Target, a dual specificity protein phosphatase from Entomobryomorpha: MYTRRFGTGTTKEDLREIVKEGWCPPRNSYDEVYPGILLGDATTALSVRRLVSEGVTHILNAAMACSDCESKDICGTCVLTKPSYYSHSGIQFKGVQAHDEKRFPIYRNFEESTKFIDDALKKGGIVYVHCQQGISRSATLIIAYLMMKKSMSAKEAVRTVRKRRPIFPNDGFFEQLCDLELRYRNHRVYA

Starting minibinder, 64 residues: MSRRLREAKEYAEYFLRNHVGDPEVRRLARVNDARELREVFEELRRDYGLSSSSYERLEDFLER

Modelled complex:
Amino acid sequence: MYTRRFGTGTTKEDLREIVKEGWCPPRNSYDEVYPGILLGDATTALSVRRLVSEGVTHILNAAMACSDCESKDICGTCVLTKPSYYSHSGIQFKGVQAHDEKRFPIYRNFEESTKFIDDALKKGGIVYVHCQQGISRSATLIIAYLMMKKSMSAKEAVRTVRKRRPIFPNDGFFEQLCDLELRYRNHRVYA
Amino acid sequence: MSRRLREAKEYAEYFLRNHVGDPEVRRLARVNDARELREVFEELRRDYGLSSSSYERLEDFLER
């Protein structure tokens, strides 16, 4: 067993520093962070007219409510859309029940969210990936996509998204992205 | 006002932007030290059901 980590040795602190440098609040409800991928908040997610006018074909709700959130009068962490919200628009829907907490295992969502994004782009579509504020849960899923499907390191993927939108994933999500990098690089098979 | 406090206030206002009303906006605008910002933000965070990670980000700005 070798004692040195494969690749850059990326830490959560490395990723946090990339996002914190010069950080100012997002000026827009959403930003195009990669060709065909829009990262945004709930405001545009709740406006089907706006989504259609932007040519959105797929929407990924990274803050889909569980039953506990649906019973609350005020819920700042969830976006209460379901497939039926978009059924008349023809927009394809995927929901992920994720919480913006460092202990939440968002990595369990990486495979399915990445497949949804990749399928949308391969069809020439535009995917709107969002949570409540568009800075943590949704950003993390896009970063995972870039790592898994575009062969970016964690630092490269974070920089790619951060260049277009002031994101700020939580520290636990940074750790899970670092773990993803290790798994991806350590399990490569050469022909 | 320090750079750290200014940046932390901008973050706080962004995170609360769709939840707070005029009194809370004015309350945030009047904050001039980190201790008061922590207290005000934590109170509002709990009132609106926001995650504890939002407070941890605030600390990241204040400890730069």
């Amino acid at each position: 067993m070798y004692t040195r980590r494969f690749g850059t040795g990326t830490t959560k602190e490395d990723l946090r520093e990339i996002v914190k440098e010069g950080w100012c609040p997002p000026r827009n409800s959403y930003d195009e962070v990669y060709p065909g991928i829009l990262l945004g908040d709930a405001t545009t997610a709740l406006s089907v007219r706006r989504l259609v006018s932007e040519g959105v074909t797929h929407i990924l709700n990274a803050a889909m409510a569980c039953s506990d959130c649906e019973s609350k009068d005020i819920c700042g962490t969830c976006v209460l859309t379901k497939p039926s919200y978009y059924s008349h628009s023809g927009i394809q829907f995927k929901g992920v029940q994720a919480h913006d907490e460092k202990r939440f295992p968002i990595y369990r969502n990486f495979e399915e969210s990445t497949k949804f994004i990749d399928d949308a782009l391969k069809k020439g579509g535009i995917v709107y990936v969002h949570c409540q504020q568009g800075i943590s849960r949704s950003a993390t899923l896009i970063i995972a996509y870039l790592m898994m499907k575009k062969s970016m390191s964690a630092k490269e993927a974070v920089r790619t998204v951060r260049k277009r939108r002031p994101i700020f994933p939580n520290d636990g999500f940074f750790e899970q992205l670092c773990d993803l990098e290790l798994r991806y690089r350590n399990h490569r098979v050469y022909a | 006002m320090s750079r750290r406090l200014r940046e932390a206030k901008e973050y706080a206002e962004y995170f609360l932007r769709n939840h707070v009303g005029d009194p809370e906006v004015r309350r945030l605008a009047r904050v001039n030290d980190a201790r008061e910002l922590r207290e005000v933000f934590e109170e509002l965070r709990r009132d609106y059901g926001l995650s504890s990670s939002s407070y941890e980000r605030l600390e990241d700005f204040l400890e730069r």

The target's site was mostly loops. The binder's first helix lay against target Trp23, Pro25 and Gln133, while its fourth faced target Lys20, Asp100, Lys102 and Phe168. Every structure and outcome here was computed, and none was measured at the bench.

## Round 1: F15M

The F15M variant was predicted to bind better. In helix 1, binder Phe15 had packed on target Gln133. Methionine kept that packing and added a backbone hydrogen bond, while binder Arg17 also reached Gln133. A flexible side chain may have let this region settle closer. F15M entered the parent sequence.

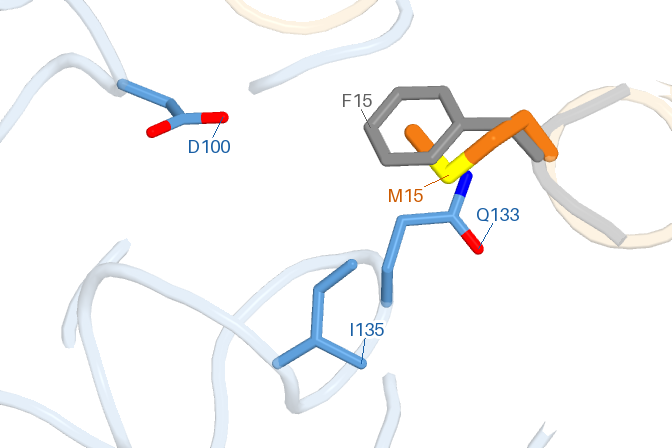
F15M near target Asp100, Gln133 and Ile135, with the old side chain gray, the new one orange and target residues blue. In every panel, a dashed line is a polar contact in that particular model; some don't hold up in repeat predictions, and the text doesn't count them.

## Round 2: Y14D, E63Y

With Y14D and E63Y introduced, predicted binding became far weaker, and no reliable pose emerged. Binder Tyr14 had rested on target Pro25 and Pro26 and hydrogen-bonded to the Gln133 backbone, whereas binder Glu63 had no lasting contact. Losing the ring was the likelier cause, though neither swap was tested alone.

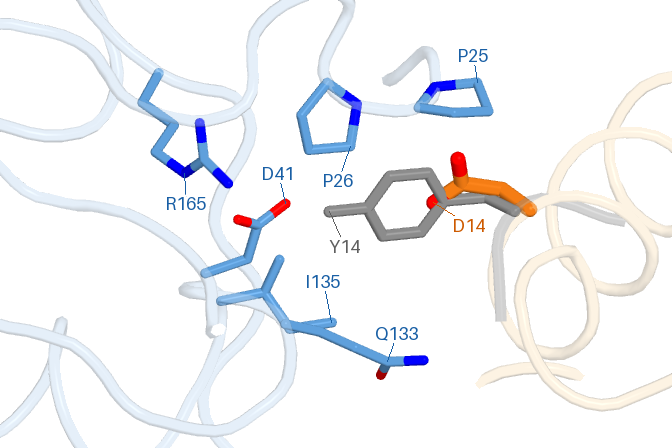
Y14D beside target Pro25, Pro26 and Gln133.

## Round 3: E10L, R57H, D60W

E10L, R57H and D60W together brought a large predicted loss. Binder Leu10 still touched target Pro25, and Trp60 traded a backbone hydrogen bond to target Lys20 for packing on Phe168. Binder His57 stayed on Phe168 but lacked arginine's salt bridge to target Asp100 and its hydrogen bonds, plausibly the main cost.

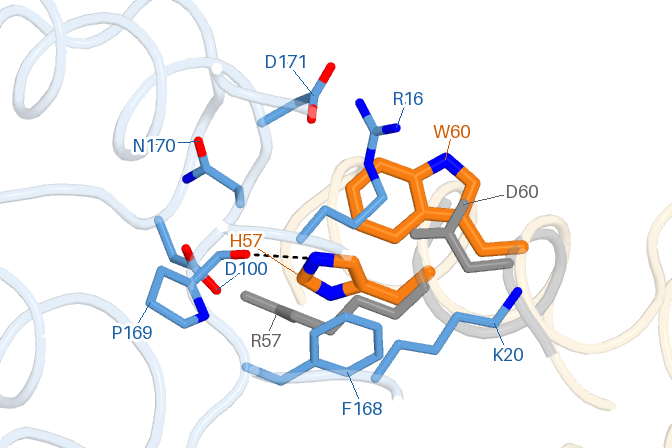
R57H and D60W with target Lys20, Asp100 and Phe168.

## Round 4: S51I

The modelled interaction of S51I was far weaker than the parent's, leaving no dependable pose. Binder Ser51, in the loop before helix 4, had hydrogen-bonded to both the backbone and side chain of target Asp100. Isoleucine has no hydroxyl and may have been too bulky there.

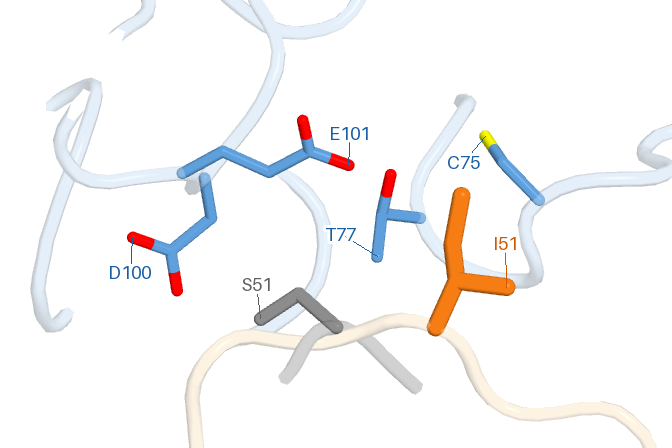
S51I next to target Asp100 and Glu101.

## Round 5: R57Q

R57Q was expected to disfavor complex formation. Binder Gln57 still packed on target Phe168 and hydrogen-bonded to the backbone there and at Pro169, but lost the Asp100 salt bridge and the bond to Ser136. Neutral hydrogen bonds apparently could not replace arginine's charge and reach.

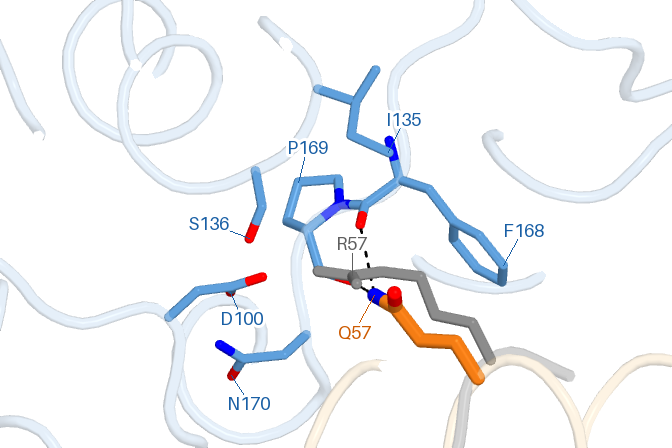
R57Q among target Asp100, Ser136, Phe168 and Pro169.

## Round 6: F61V

The F61V variant was predicted to bind worse. Binder Phe61, on helix 4, had lain against target Trp23 and Phe168, while valine only grazed Phe168. It seemed too short to cover this aromatic patch.

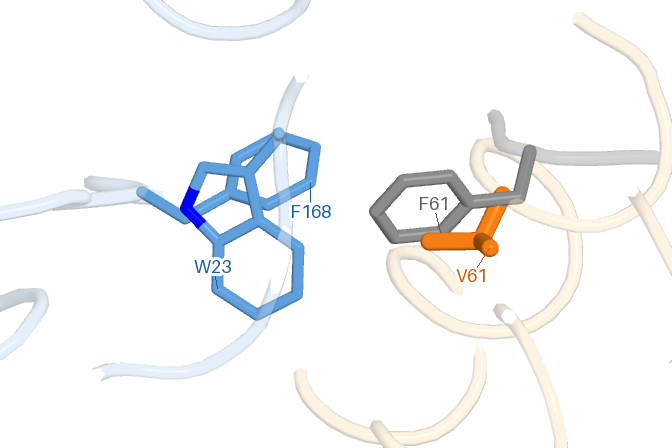
F61V facing target Trp23 and Phe168.

## Round 7: Y14F, S51Y, R57Y

Once Y14F, S51Y and R57Y were in, the binder was predicted to be far weaker and could not be placed with confidence. The swaps removed binder Tyr14's hydroxyl, put a large ring where Ser51 met target Asp100, and took away the charge of binder Arg57. Any of these could have mattered.

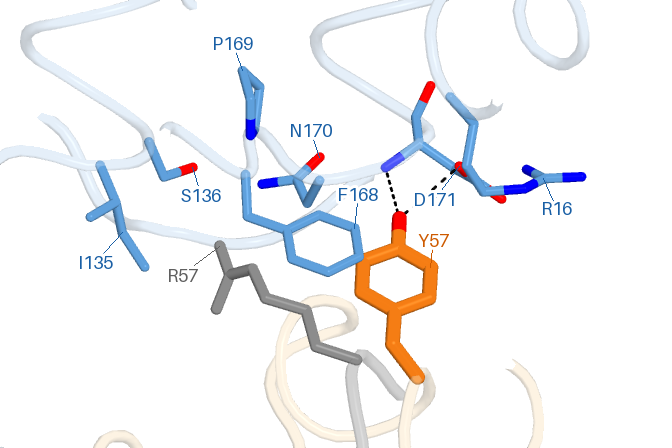
R57Y near target Ser136, Phe168 and Asn170.

## Round 8: Y11F, H19Y

For Y11F with H19Y, the prediction was a gain. Binder Phe11 kept tyrosine's contact with target Trp23 and added Phe168, a fitting environment for a nonpolar ring. In the loop after helix 1, binder Tyr19 hydrogen-bonded to the backbone of target Gly76, where histidine had made no stable contact. Binder Ser51 lost its bond to the target's Asp100 side chain but kept the one to the backbone. Both swaps joined the parent sequence, their separate contributions unknown.

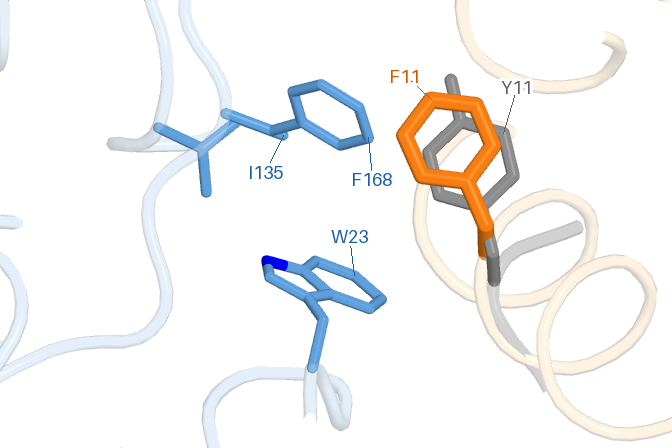
Y11F with target Trp23, Ile135 and Phe168.

## Round 9: E10I, R57Y, F61M

The E10I, R57Y and F61M variant lost a great deal of predicted strength, and its pose was unresolved. Binder Glu10 had touched target Pro25, Arg57 had paired with target Asp100, and Phe61 had covered target Trp23 and Phe168. Changing the last two matched earlier losses, but blame could not be divided.

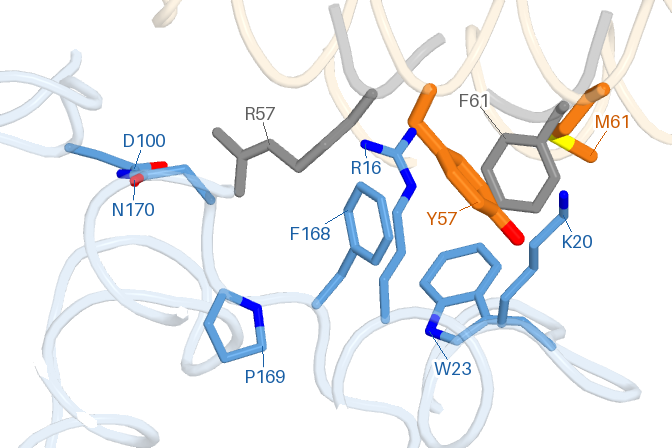
R57Y and F61M with target Trp23, Asp100 and Phe168.

## Round 10: Y14R, S51A, F61L

Y14R, S51A and F61L strongly disfavored the modelled complex, and no convincing pose was found. In the parent, binder Tyr14 also packed on target Ile135 and hydrogen-bonded to Arg165, so an arginine here might have met repulsion. The binder lost Ser51's hydroxyl and Phe61's ring at the same time.

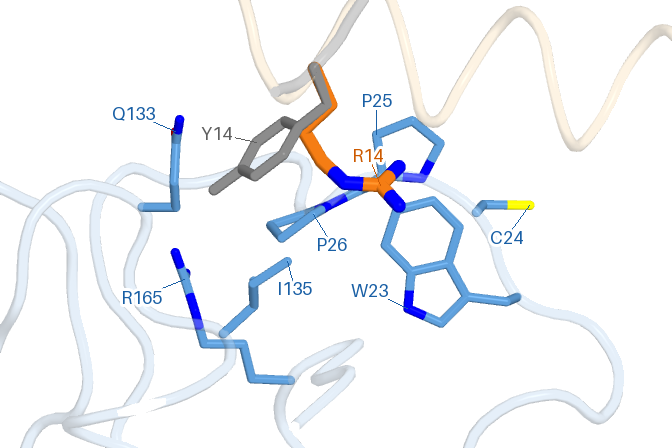
Y14R laid onto the parent's pose, near target Pro25, Ile135 and Arg165.

## Round 11: E10A

The E10A variant was expected to bind about as well as the parent. Binder Ala10 packed on target Pro25 as glutamate had, suggesting that this contact needed neither charge nor length. The parent kept Glu10.

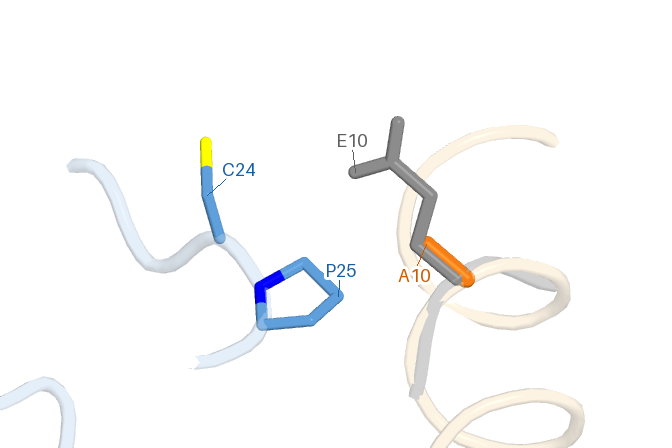
E10A beside target Cys24 and Pro25.

## Round 12: N18F, D60I, R64N

With N18F, D60I and R64N, the binder became tighter in the prediction. Binder Asn18 had only brushed target Gln133, but phenylalanine packed on both Gln132 and Gln133. Binder Asp60 had formed a salt bridge with target Arg16 while sitting near the like-charged Asp171. Isoleucine instead packed on target Arg16, Lys20 and Phe168, presumably using the nonpolar stems of the basic residues. Binder position 64 made no persistent contact before or after. All three swaps were carried forward, with none individually credited.

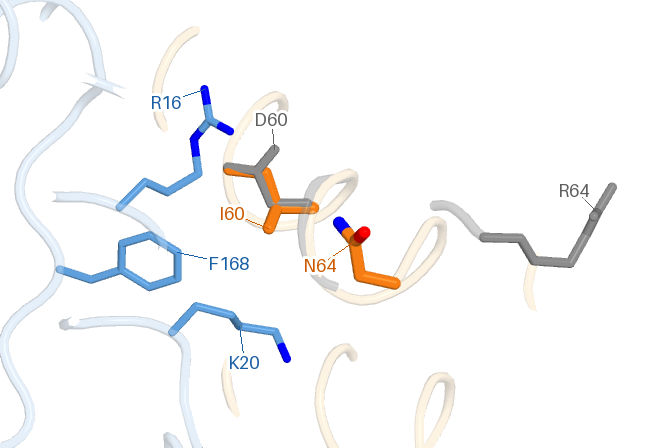
D60I and R64N near target Arg16, Lys20 and Phe168.

## Round 13: M15N

M15N came with a large predicted loss. Binder Asn15 retained the backbone hydrogen bond to target Gln133 but no longer packed on it, and binder Arg17 lost its links to target Asp41 and Gln133. Nonpolar bulk, which both phenylalanine and methionine supplied, may have supported this corner of the interface.

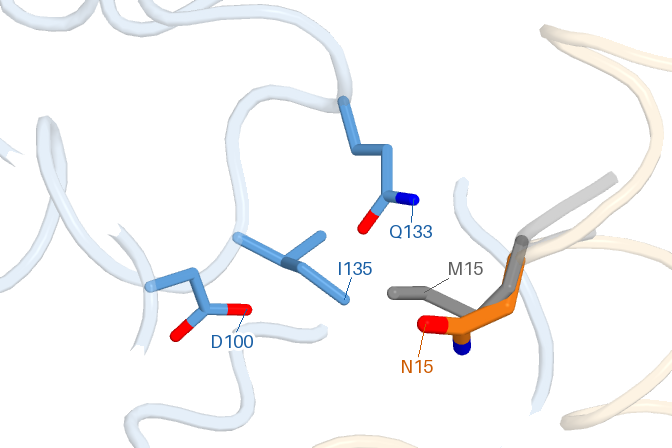
M15N near target Gln133 and Ile135.

## Round 14: Y14D, F18L, Y48R

The modelled interaction of Y14D, F18L and Y48R fell far below the parent's, without a trustworthy pose. Binder Tyr14 and Phe18 had both packed around target Gln133, whereas Tyr48 had only skimmed target Ile74 and Gly76. Losing the first two rings seemed the likelier explanation.

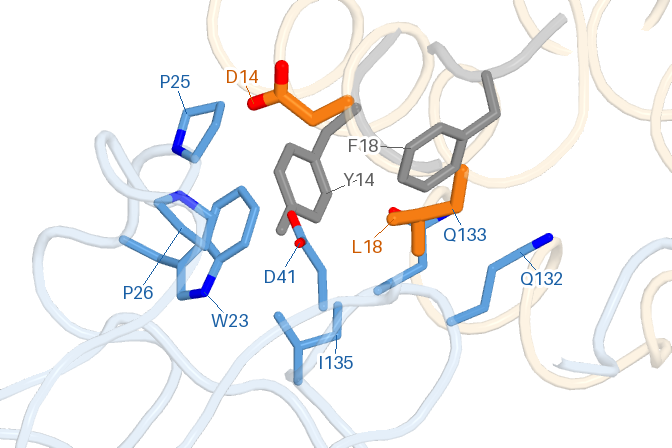
Y14D and F18L laid onto the parent's pose, near target Pro25, Gln132 and Gln133.

## Round 15: F11W

F11W left predicted complex formation about unchanged. Binder Trp11 kept the contacts with target Trp23 and Phe168 and added Ile135. The contacts did not explain why the extra packing brought no benefit. Phe11 stayed.

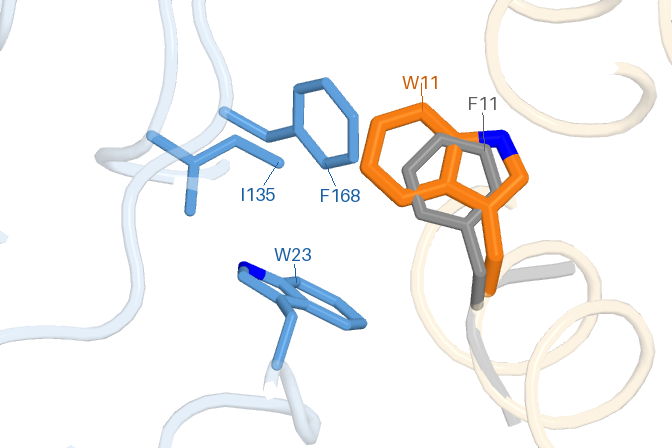
F11W against target Trp23, Ile135 and Phe168.

## The final design

The best design came from round 12 and carried Y11F, F15M, N18F, H19Y, D60I and R64N. It was predicted to bind far better than the start, with a confidently modelled interface.

Final sequence: MSRRLREAKEFAEYMLRFYVGDPEVRRLARVNDARELREVFEELRRDYGLSSSSYERLEIFLEN

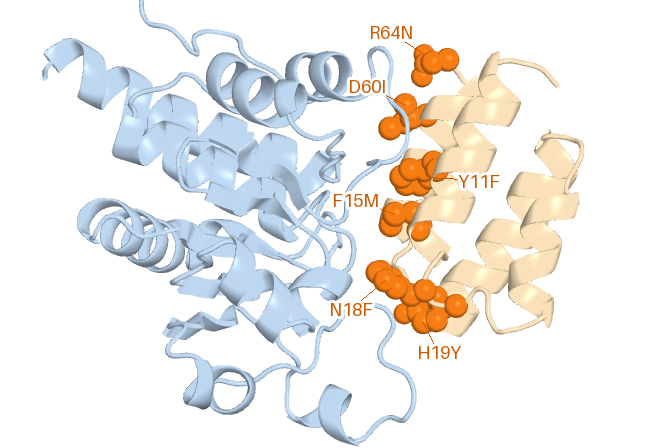
The whole final complex, target pale blue and binder pale orange, with side chains that differ from the start as orange spheres.

The predictions favored aromatic rings at binder positions 11 and 61 over target Trp23 and Phe168, and nonpolar bulk, preferably methionine, at 15 against target Gln133. They also favored binder Arg57 paired with target Asp100, and a small, polar Ser51 at that residue's backbone. Binder Tyr14 looked central, spanning target Pro25, Pro26, Gln133, Ile135 and Arg165, although it was only ever replaced alongside other swaps. Binder Phe18, Tyr19 and Ile60 belonged to favorable combinations, while position 10 tolerated alanine.

The changes to avoid, by these predictions, were a short polar residue at binder position 15, a bulky one at 51, loss of arginine at 57, a small side chain at 61 and, less certainly, any replacement of Tyr14.